Editing a minibinder against a Nocardia RNA polymerase subunit

The target was a sequence from Nocardia panacis listed as DNA-directed RNA polymerase subunit beta, possibly a single domain of it.

Target sequence: METKADPADTSEARYTHYRNVFGLPATLDFGTGRITVRTSPSLGAVVMPADLGEWVRAHLTRASGGCPPIMCDPVSGRWTALVCPDTGRPDRDLYRKLGRLGVALIGVGLDVDLPTPALAGVEHRGWVVEPCEDAALPPWVVVSAAIGACVVRMALDA

Starting design: SSDNEPAFQGLDLRQIEVALDIMYEYYKDAKEVISIIRSLLKQKTFSKEAKKHFRKHLKKFKKLA

Predicted complex (target, then binder):
């Protein structure tokens, strides 16, 4: 008898897991099944082209500090990494330089879509690198340094 | 396509120079950047024009070392 949805594969179960296991301040829209997290002084998001993102993932995976959570959006061809933002004032020259590499830091107070189950039907995002239980988000400066190193490495390996 | 955003290609001279500047900002070590630029100058994939720009960039970092 097909009377009950799989509770492990619902937006509500995923939302609870994001909040209670990964410590992400997720919000669930019950009407759509959409799950979002809002950027803040303690949670940032960096968007980059997928090909650069793959190099950054590989670089940070080899580094002792580990790789941030990274999600893909196959519609846009962009990857989004979750980071701990800088505690000081933004370095506008650095952000402008990163923009020339196709990299953008999402501003504070904006919603970022998190992956939902495929059968929930409202989001096409998936995890490239899943969040780790109780893991701190890596600092933005670590990720931005990795981006620079990866562009140089790509040029040397071409 | 009308939604053609800047594509990352890895051989764009301006992007490479920007990445070198980012690395210097992070490491504050001009010797490391100089070493990288010298390796770029050895690559067969870069044109004579590109290598001229790399040499100008190299001189900049030599003053910072």
């Amino acid at each position: 008898m097909e009377t009950k949805a799989d509770p492990a594969d619902t937006s509500e179960a995923r939302y609870t897991h994001y909040r209670n296991v990964f410590g992400l301040p997720a919000t669930l829209d019950f009407g759509t099944g959409r799950i979002t997290v809002r950027t803040s002084p303690s949670l940032g998001a960096v968007v980059m082209p997928a090909d650069l993102g793959e190099w950054v993932r590989a670089h940070l995976t080899r580094a002792s500090g580990g790789c941030p959570p990274i999600m893909c959006d196959p519609v846009s061809g962009r990857w989004t990494a979750l980071v701990c933002p800088d505690t000081g004032r933004p370095d506008r020259d650095l952000y402008r330089k990163l923009g020339r590499l196709g990299v953008a830091l999402i501003g504070v107070g904006l919603d970022v879509d998190l992956p939902t189950p495929a059968l929930a039907g409202v989001e096409h995002r998936g995890w490239v690198v899943e969040p780790c239980e109780d893991a701190a988000l890596p600092p933005w400066v670590v990720v931005s340094a990795a981006i620079g190193a990866c562009v140089v490495r790509m040029a040397l390996d071409a | 396509s009308s939604d053609n955003e800047p594509a990352f290609q890895g051989l764009d001279l301006r992007q490479i120079e920007v990445a070198l500047d980012i690395m210097y900002e992070y490491y504050k070590d001009a010797k490391e950047v100089i070493s990288i630029i010298r390796s770029l100058l050895k690559q067969k994939t870069f044109s004579k024009e590109a290598k001229k720009h790399f040499r100008k960039h190299l001189k900049k970092f030599k003053k910072l070392a």

The 65-residue binder lay with its first helix across two helical stretches of the target, one bearing L94, K97, L98, R100 and L101, the other a largely nonpolar face from V141 to L156. The binder's second helix and flanking loops covered the end around target V152 and L156. Nothing was measured in the laboratory; all structures and outcomes came from a predictive model.

Each variant was built on the current lead, initially the starting design, and compared with it. Edited residues are always the binder's, and their contact partners the target's.

1. E5D+L11H+V18S+M23R. V18 had rested against target K97 and L101, and M23 against G148, A149 and V152; E5 grazed R78, and L11 had no steady partner. The predicted consequence was weakened binding. The model could not place the variant reliably. Arginine at 23 probably suited its nonpolar patch poorly, since burying an unpaired charge is costly.

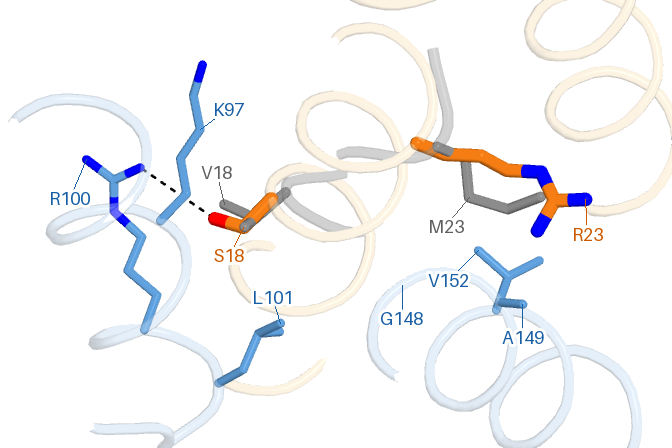
V18S and M23R beside target K97, L101, G148 and V152, with old side chains gray, new ones orange and target residues blue. In every panel, a dashed line is a polar contact in that particular model; the text counts only contacts that most of the models share.

2. E5Q+A19M+L20S+F46W. A19 had sat against target G148 and V151, and L20 against V152, while E5 and F46 skimmed R78 and A155. With these edits, the binder was predicted to grip the target far worse. No dependable pose emerged. Alanine facing glycine lets helices approach closely, so methionine may have forced them apart, while serine gave up nonpolar cover.

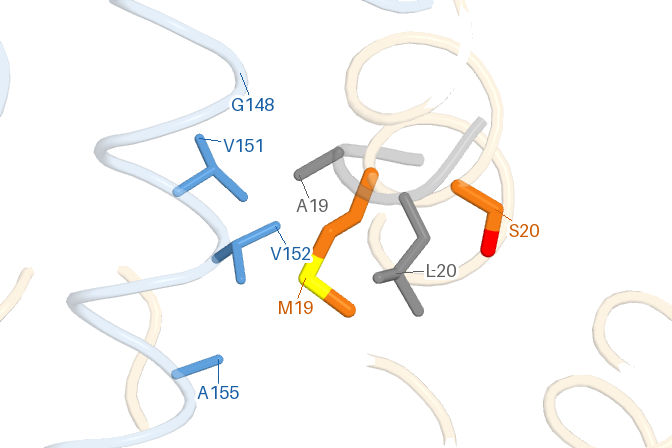
A19M and L20S near target G148, V151 and V152.

3. F8Y+D21E+Y26V+Q43L. F8 had touched target L52, V151 and M154, D21 had brushed K97, and Y26 had covered V141 and A145. Q43 lay against L156 and hydrogen-bonded to its backbone. The set was a predicted loss for binding, and its placement was uncertain. Leucine's side chain cannot make that hydrogen bond, which was one possible cost.

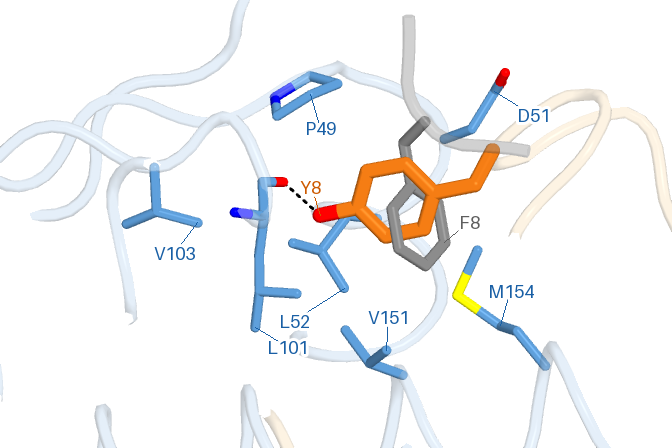
F8Y among target L52, V151 and M154.

4. D21N+I22L+E25I+Y26L. I22 had leaned on target K97 and L98, and Y26 on V141 and A145; D21 just reached K97, and E25 sat near the like-charged D91. Weakened binding was the computed consequence. No reliable contacts were available to explain it, but removing a likely repulsion was evidently not enough to carry the set.

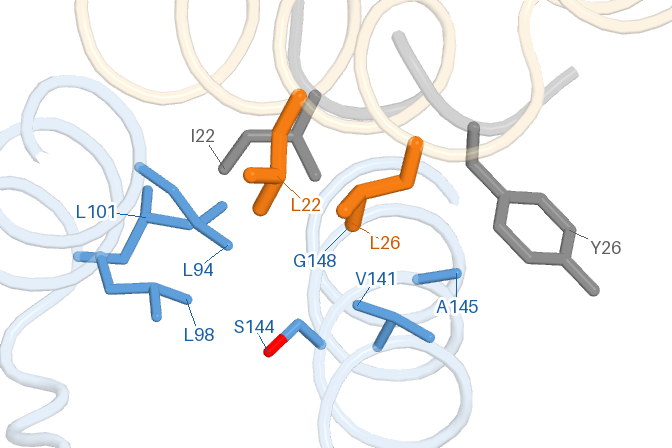
I22L and Y26L near target L94, L98, V141 and A145.

5. F8R+L11S+L20A+F46N. F8 had met target L52, V151 and M154, L20 had met V152, F46 had grazed A155, and L11 had no regular partner. So edited, the binder was expected to hold the target far worse, and it found no trustworthy pose. Every edit removed a large hydrophobic side chain, probably stripping the interface or the binder's own core.

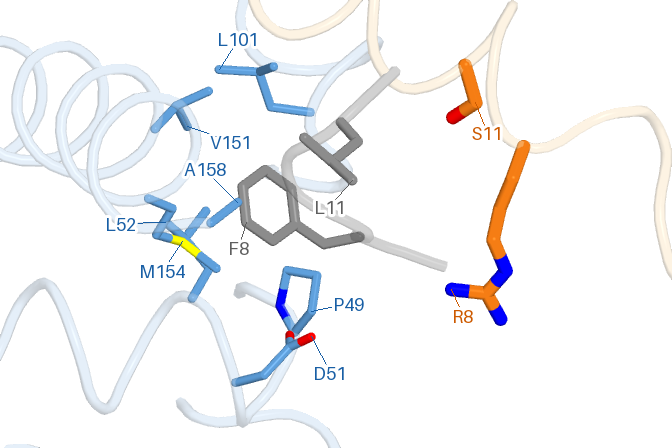
F8R and L11S, overlaid on the earlier pose, near target L52, V151 and M154.

6. F8Y+Q9N+V18D. F8 had lain against target L52, V151 and M154, and V18 against K97 and L101; Q9 made no lasting contact. The combination was a large predicted gain for binding and became the current lead. D18 stayed against K97 and formed a salt bridge with R100. N9 hydrogen-bonded to the M154 backbone and touched A158, which Y8 only brushed. Binder I22 also reached G148, and binder T45 reached A158. An acid beside two basic residues offered a plausible explanation, although no edit was tested alone.

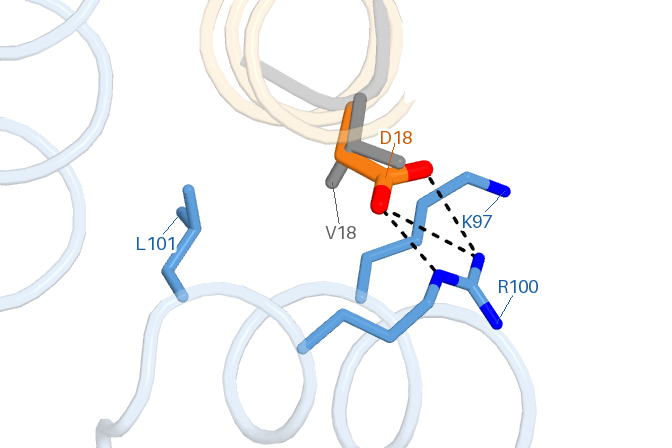
V18D beside target K97, R100 and L101.

7. D18E+A19F+I36W. D18 had touched target K97 and paired with R100, A19 had contacted V151, and I36 had contacted V152. The modelled consequence was greatly weakened binding, with no settled pose. Glutamate kept the charge, so the likelier trouble was its extra length or the new rings crowding the helices.

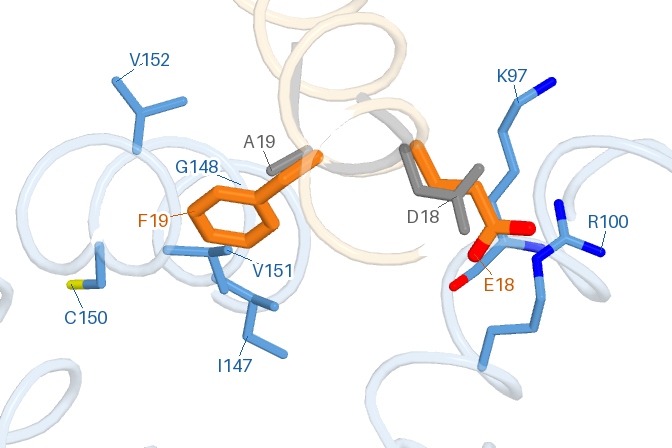
A19F and D18E, overlaid on the earlier pose, near target K97, R100, G148 and V151.

8. R14Q+M23F+Y26A+S39E. R14 had pressed against the like-charged target R100, and M23 against G148, A149 and V152. Y26 had spanned L94, V141, S144 and A145, hydrogen-bonding to S144, while S39 skimmed L156. With these edits, the binder was predicted to grip better, and the variant became the current lead.

Q14 still touched R100, without the charge conflict. F23 lay over A145 and A149, A26 kept V141 and A145, and E39 had no steady partner. Elsewhere, binder Y8 gained A155, I22 traded G148 for S144, and F46 gained L156, while L40 and T45 lost A155 and A158 respectively. Relieved repulsion may have helped, as may a flat ring over small target side chains.

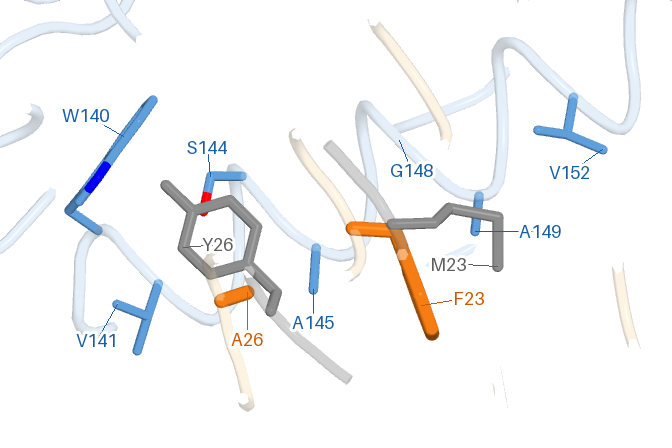
Y26A and M23F against target V141, A145, G148 and A149.

9. Y8F+Q15R+E25A+Q43E. Y8 had touched target A155, E25 had touched L94, and Q43 had touched L156. Q15 lay on L101 and hydrogen-bonded to the R100 backbone. The edits were a computed loss for binding. R15 kept L101 but lost the hydrogen bond, F8 lost steady contact, and A25 and E43 retained their partners. Binder N9 released M154 and A158, and L11 released V151, though D18 gained a salt bridge with K97. A positive charge near R100 and a loosened loop may both have contributed.

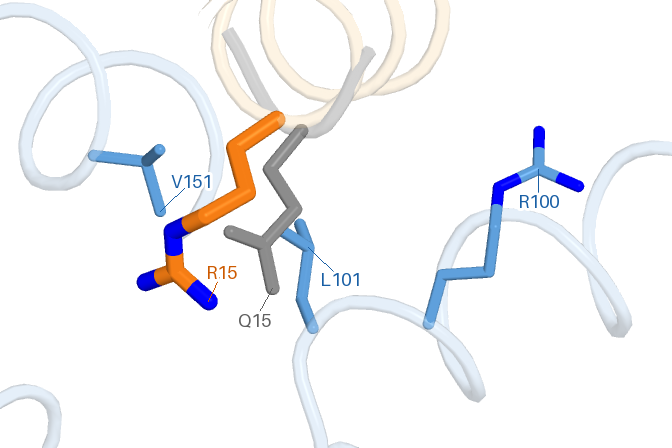
Q15R near target R100 and L101.

10. I22R+Q43I+F46L. I22 had nestled among target L94, K97, L98 and S144; Q43 touched L156, and F46 touched A155 and L156. Sharply weakened binding was the predicted consequence, and the docking was unreliable. Arginine at 22 would have put a charge among leucines and next to a lysine, making it the chief suspect.

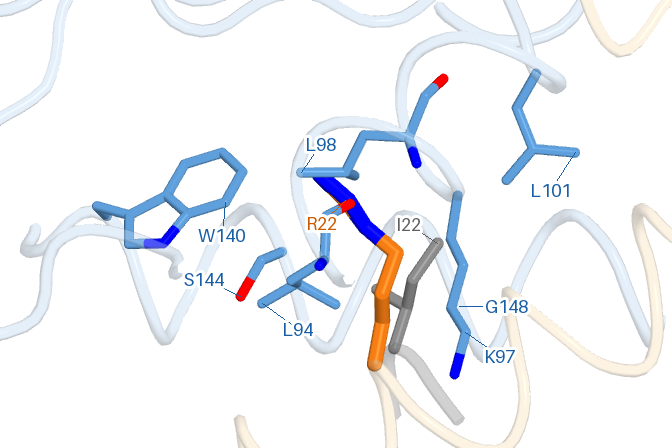
I22R, overlaid on the earlier pose, among target L94, K97, L98 and S144.

11. Q15D+A19I+F23Y+L40D. Q15 had engaged target L101 and the R100 backbone, A19 had faced G148 and V151, F23 had covered A145 and A149, and L40 had covered V152 and L156. The edited binder was expected to grip far worse and could not be placed with confidence. Branched bulk at 19 and new polar groups on nonpolar surfaces were all plausible costs.

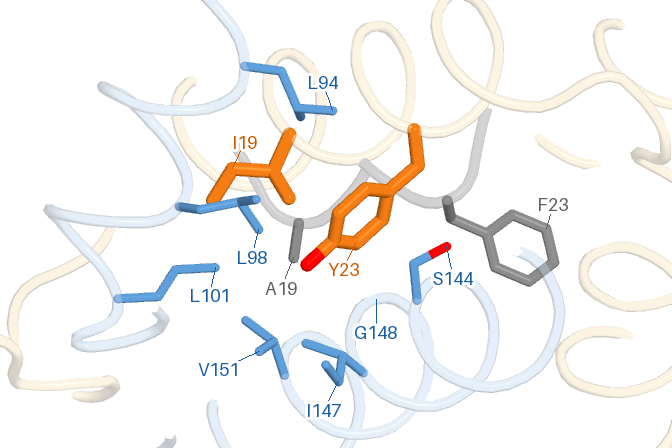
F23Y and A19I near target S144, G148 and V151.

12. N9M+A19Y+F23L+F46V. N9 had bonded to the target M154 backbone and touched A158. A19 adjoined G148 and V151, F23 adjoined A145 and A149, and F46 adjoined A155 and L156. The set was a large predicted loss, leaving the pose unresolved. Once again an enlarged residue 19 accompanied a steep decline, suggesting little spare room there.

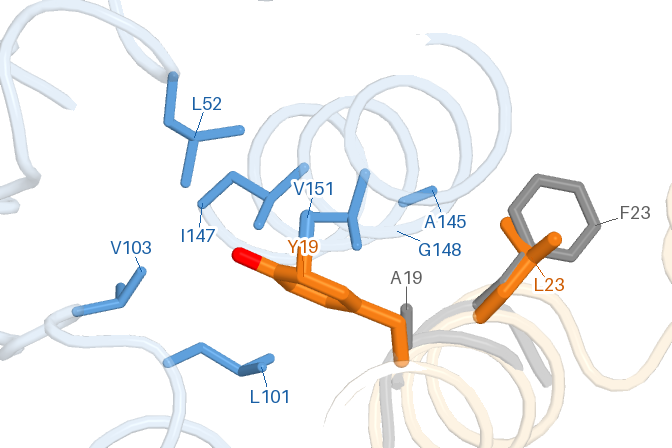
A19Y and F23L near target A145, G148 and V151.

13. L11Q+I22E+E25Q. L11 had by now settled on target V151, M154 and A155; I22 contacted L94, K97, L98 and S144, and E25 contacted L94. The computed consequence was much weaker binding, without a credible pose. Glutamate at 22 might have paired with K97, but two nonpolar patches probably lost their hydrophobic partners.

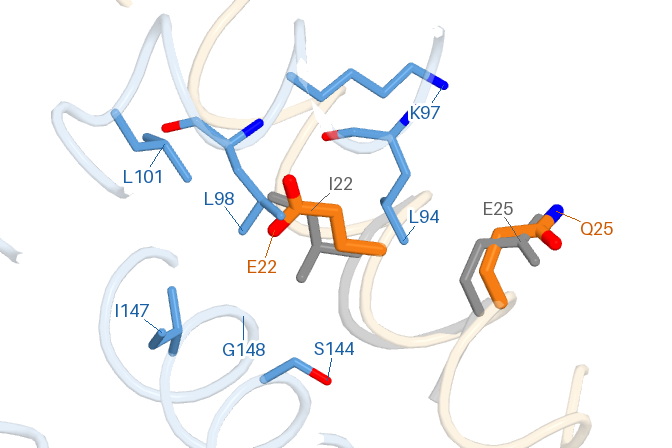
I22E and E25Q, overlaid on the earlier pose, near target L94, K97 and L98.

14. A19Y+I22P+L40Y. A19 had fitted against target G148 and V151, I22 against L94, K97, L98 and S144, and L40 against V152 and L156. With these edits, the predicted grip was far worse, and the binder's position was indeterminate. Proline lacks the amide hydrogen a helix needs and may have distorted the main binding helix, compounding the bulk at 19.

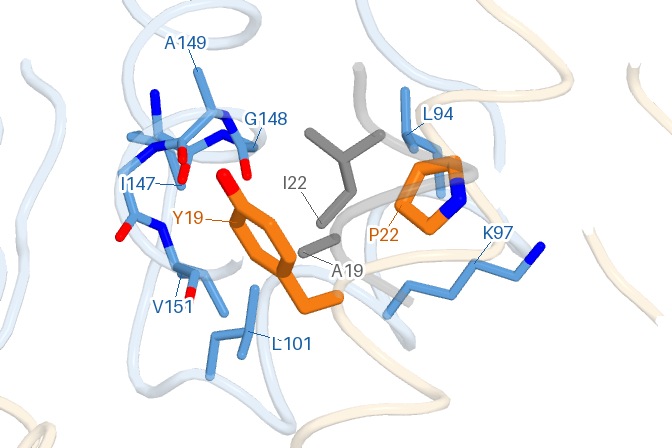
I22P and A19Y, overlaid on the earlier pose, near target L94, K97, G148 and V151.

15. S2N+Y27T+I36M+F54L. Y27 had rested on target A145, and I36 had only grazed V152; S2 and F54 had no steady target partners. The edits were a predicted gain for binding, and this variant became the current lead. M36 reached both A149 and V152, T27 merely brushed A145, and N2 and L54 stayed out of the interface. Binder E39 gained L156, while Y8 lost A155, F46 lost L156, and N9 lost its hydrogen bond to M154. Flexible methionine may have filled space that isoleucine could not, though its share was not isolated.

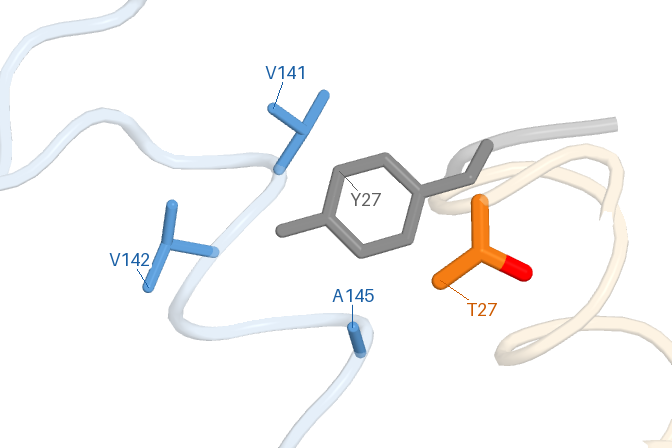
Y27T beside target V141, V142 and A145.

16. E25W+A26F+L40W. E25 now had no steady partner, A26 touched target V141, S144 and A145, and L40 touched V152 and L156. Greatly weakened binding was the modelled consequence. Yet each ring added contact: W25 and F26 reached L94, and W40 reached A155. Binder N9 regained its hydrogen bond and D18 paired with K97, but Q14 lost R100, I22 lost S144, and F23 lost A145. The added bulk probably shifted the helix out of its close fit.

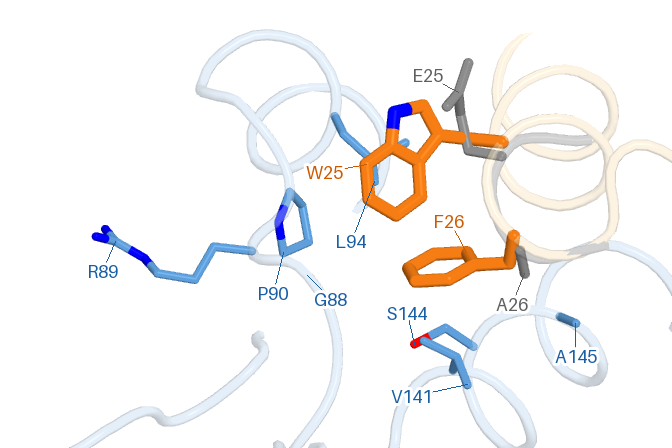
A26F and E25W near target L94, V141, S144 and A145.

17. E5D+L11I+Q14R+F23M. L11 had contacted target V151, M154 and A155, Q14 had contacted R100, and F23 had covered A145, G148 and A149; E5 had no regular partner. With these edits, the binder was predicted to hold far worse. D5 stayed free and I11 kept the same partners, but R14 restored the charge conflict with R100, and M23 lost A145. These two reversions supported the reading of variant 8 without separating their effects.

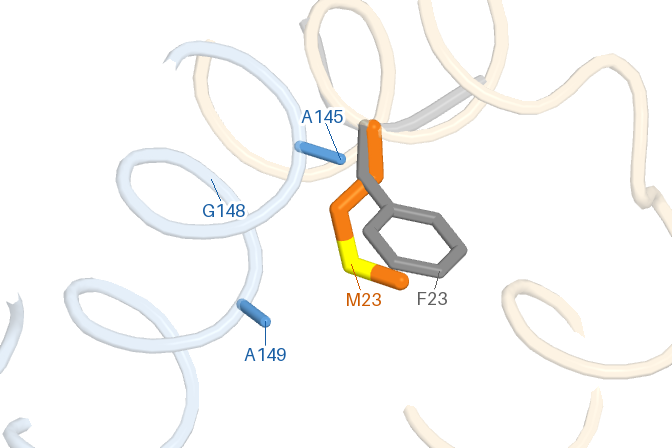
F23M over target A145, G148 and A149.

18. E5G+P6A+A7F+I22Q. E5 had no lasting contact, P6 had skimmed target A158, A7 had skimmed A155 and A158, and I22 had sat among L94, K97, L98 and S144. The set was a large computed loss. None of the edited loop residues held the target. Q22 kept L94, L98 and S144 and hydrogen-bonded to the serine, but lost K97; binder A26 lost V141, and M36 lost A149. The new bond probably could not repay placing a polar amide among leucines.

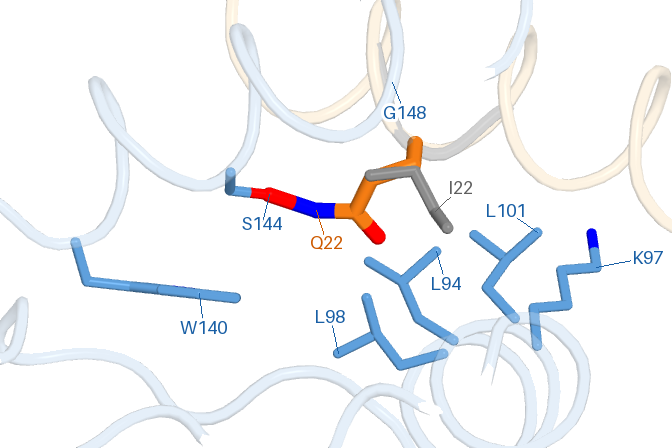
I22Q among target L94, K97, L98 and S144.

19. E5D+A7T+L11V+L40G. E5 had been free, A7 had brushed target A155 and A158, L11 had covered V151, M154 and A155, and L40 had covered V152 and L156. The predicted consequence was roughly preserved binding, and the current lead stayed. V11 kept its partners, G40 scarcely reached L156, and D5 and T7 made no steady contact. Binder Y8 gained A155, N9 bonded to M154, and I22 gained L101, while Q14 lost R100 and M36 lost A149. Leucine at 40 appeared dispensable, unless these gains masked its loss.

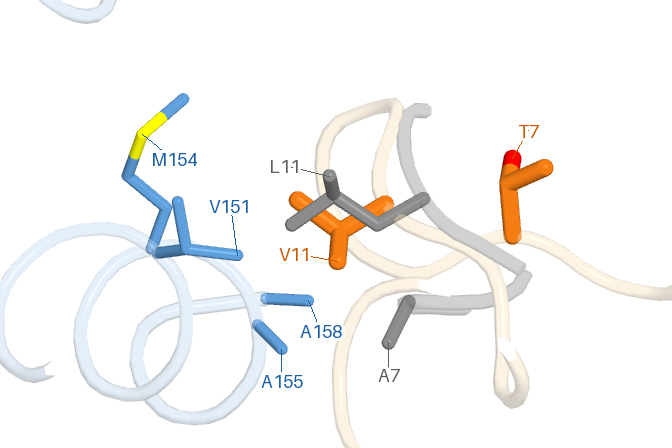
L11V and A7T near target V151, M154, A155 and A158.

The best design overall was variant 15, which carried the edits of variants 6, 8 and 15. It was predicted to bind far better than the starting design, with a confidently modelled interface.

Final design: SNDNEPAYNGLDLQQIEDALDIFYEATKDAKEVISMIRELLKQKTFSKEAKKHLRKHLKKFKKLA

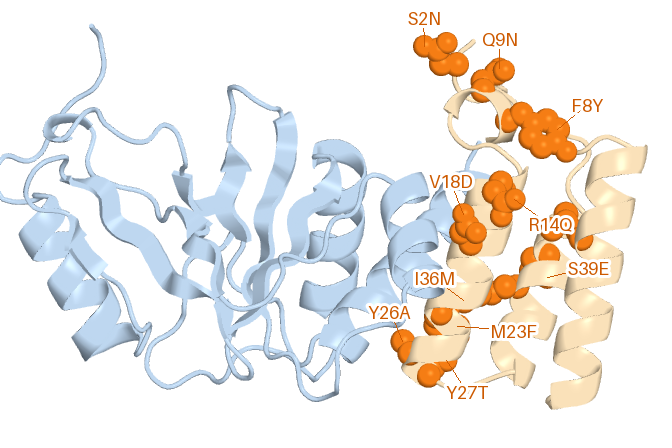
The final complex, with the target pale blue, the binder pale orange and side chains differing from the start as orange spheres.

The predictions favored a close-fitting first helix with a nonpolar middle, although edits always came in groups and single-position preferences remained inferences. Binder A19 faced target G148 and V151, and every variant that enlarged it fared far worse. I22 suited the pocket at target L94 and L98, where no replacement appeared in an improved design. F23 covered target A145, G148 and A149, with a small A26 alongside. Binder L11, I16, L20 and M36 supplied hydrophobic cover from target A149 to A155, and valine seemed acceptable at 11.

At the target's basic edge, the predictions favored acidic binder residues, D18 pairing with R100 and D21 with K97, together with neutral Q14 and the backbone hydrogen bond from Q15. They disfavored arginine at binder positions 14 and 15, polar residues or proline at 22, and large rings added together at 25, 26 and 40, even when those rings touched more of the target.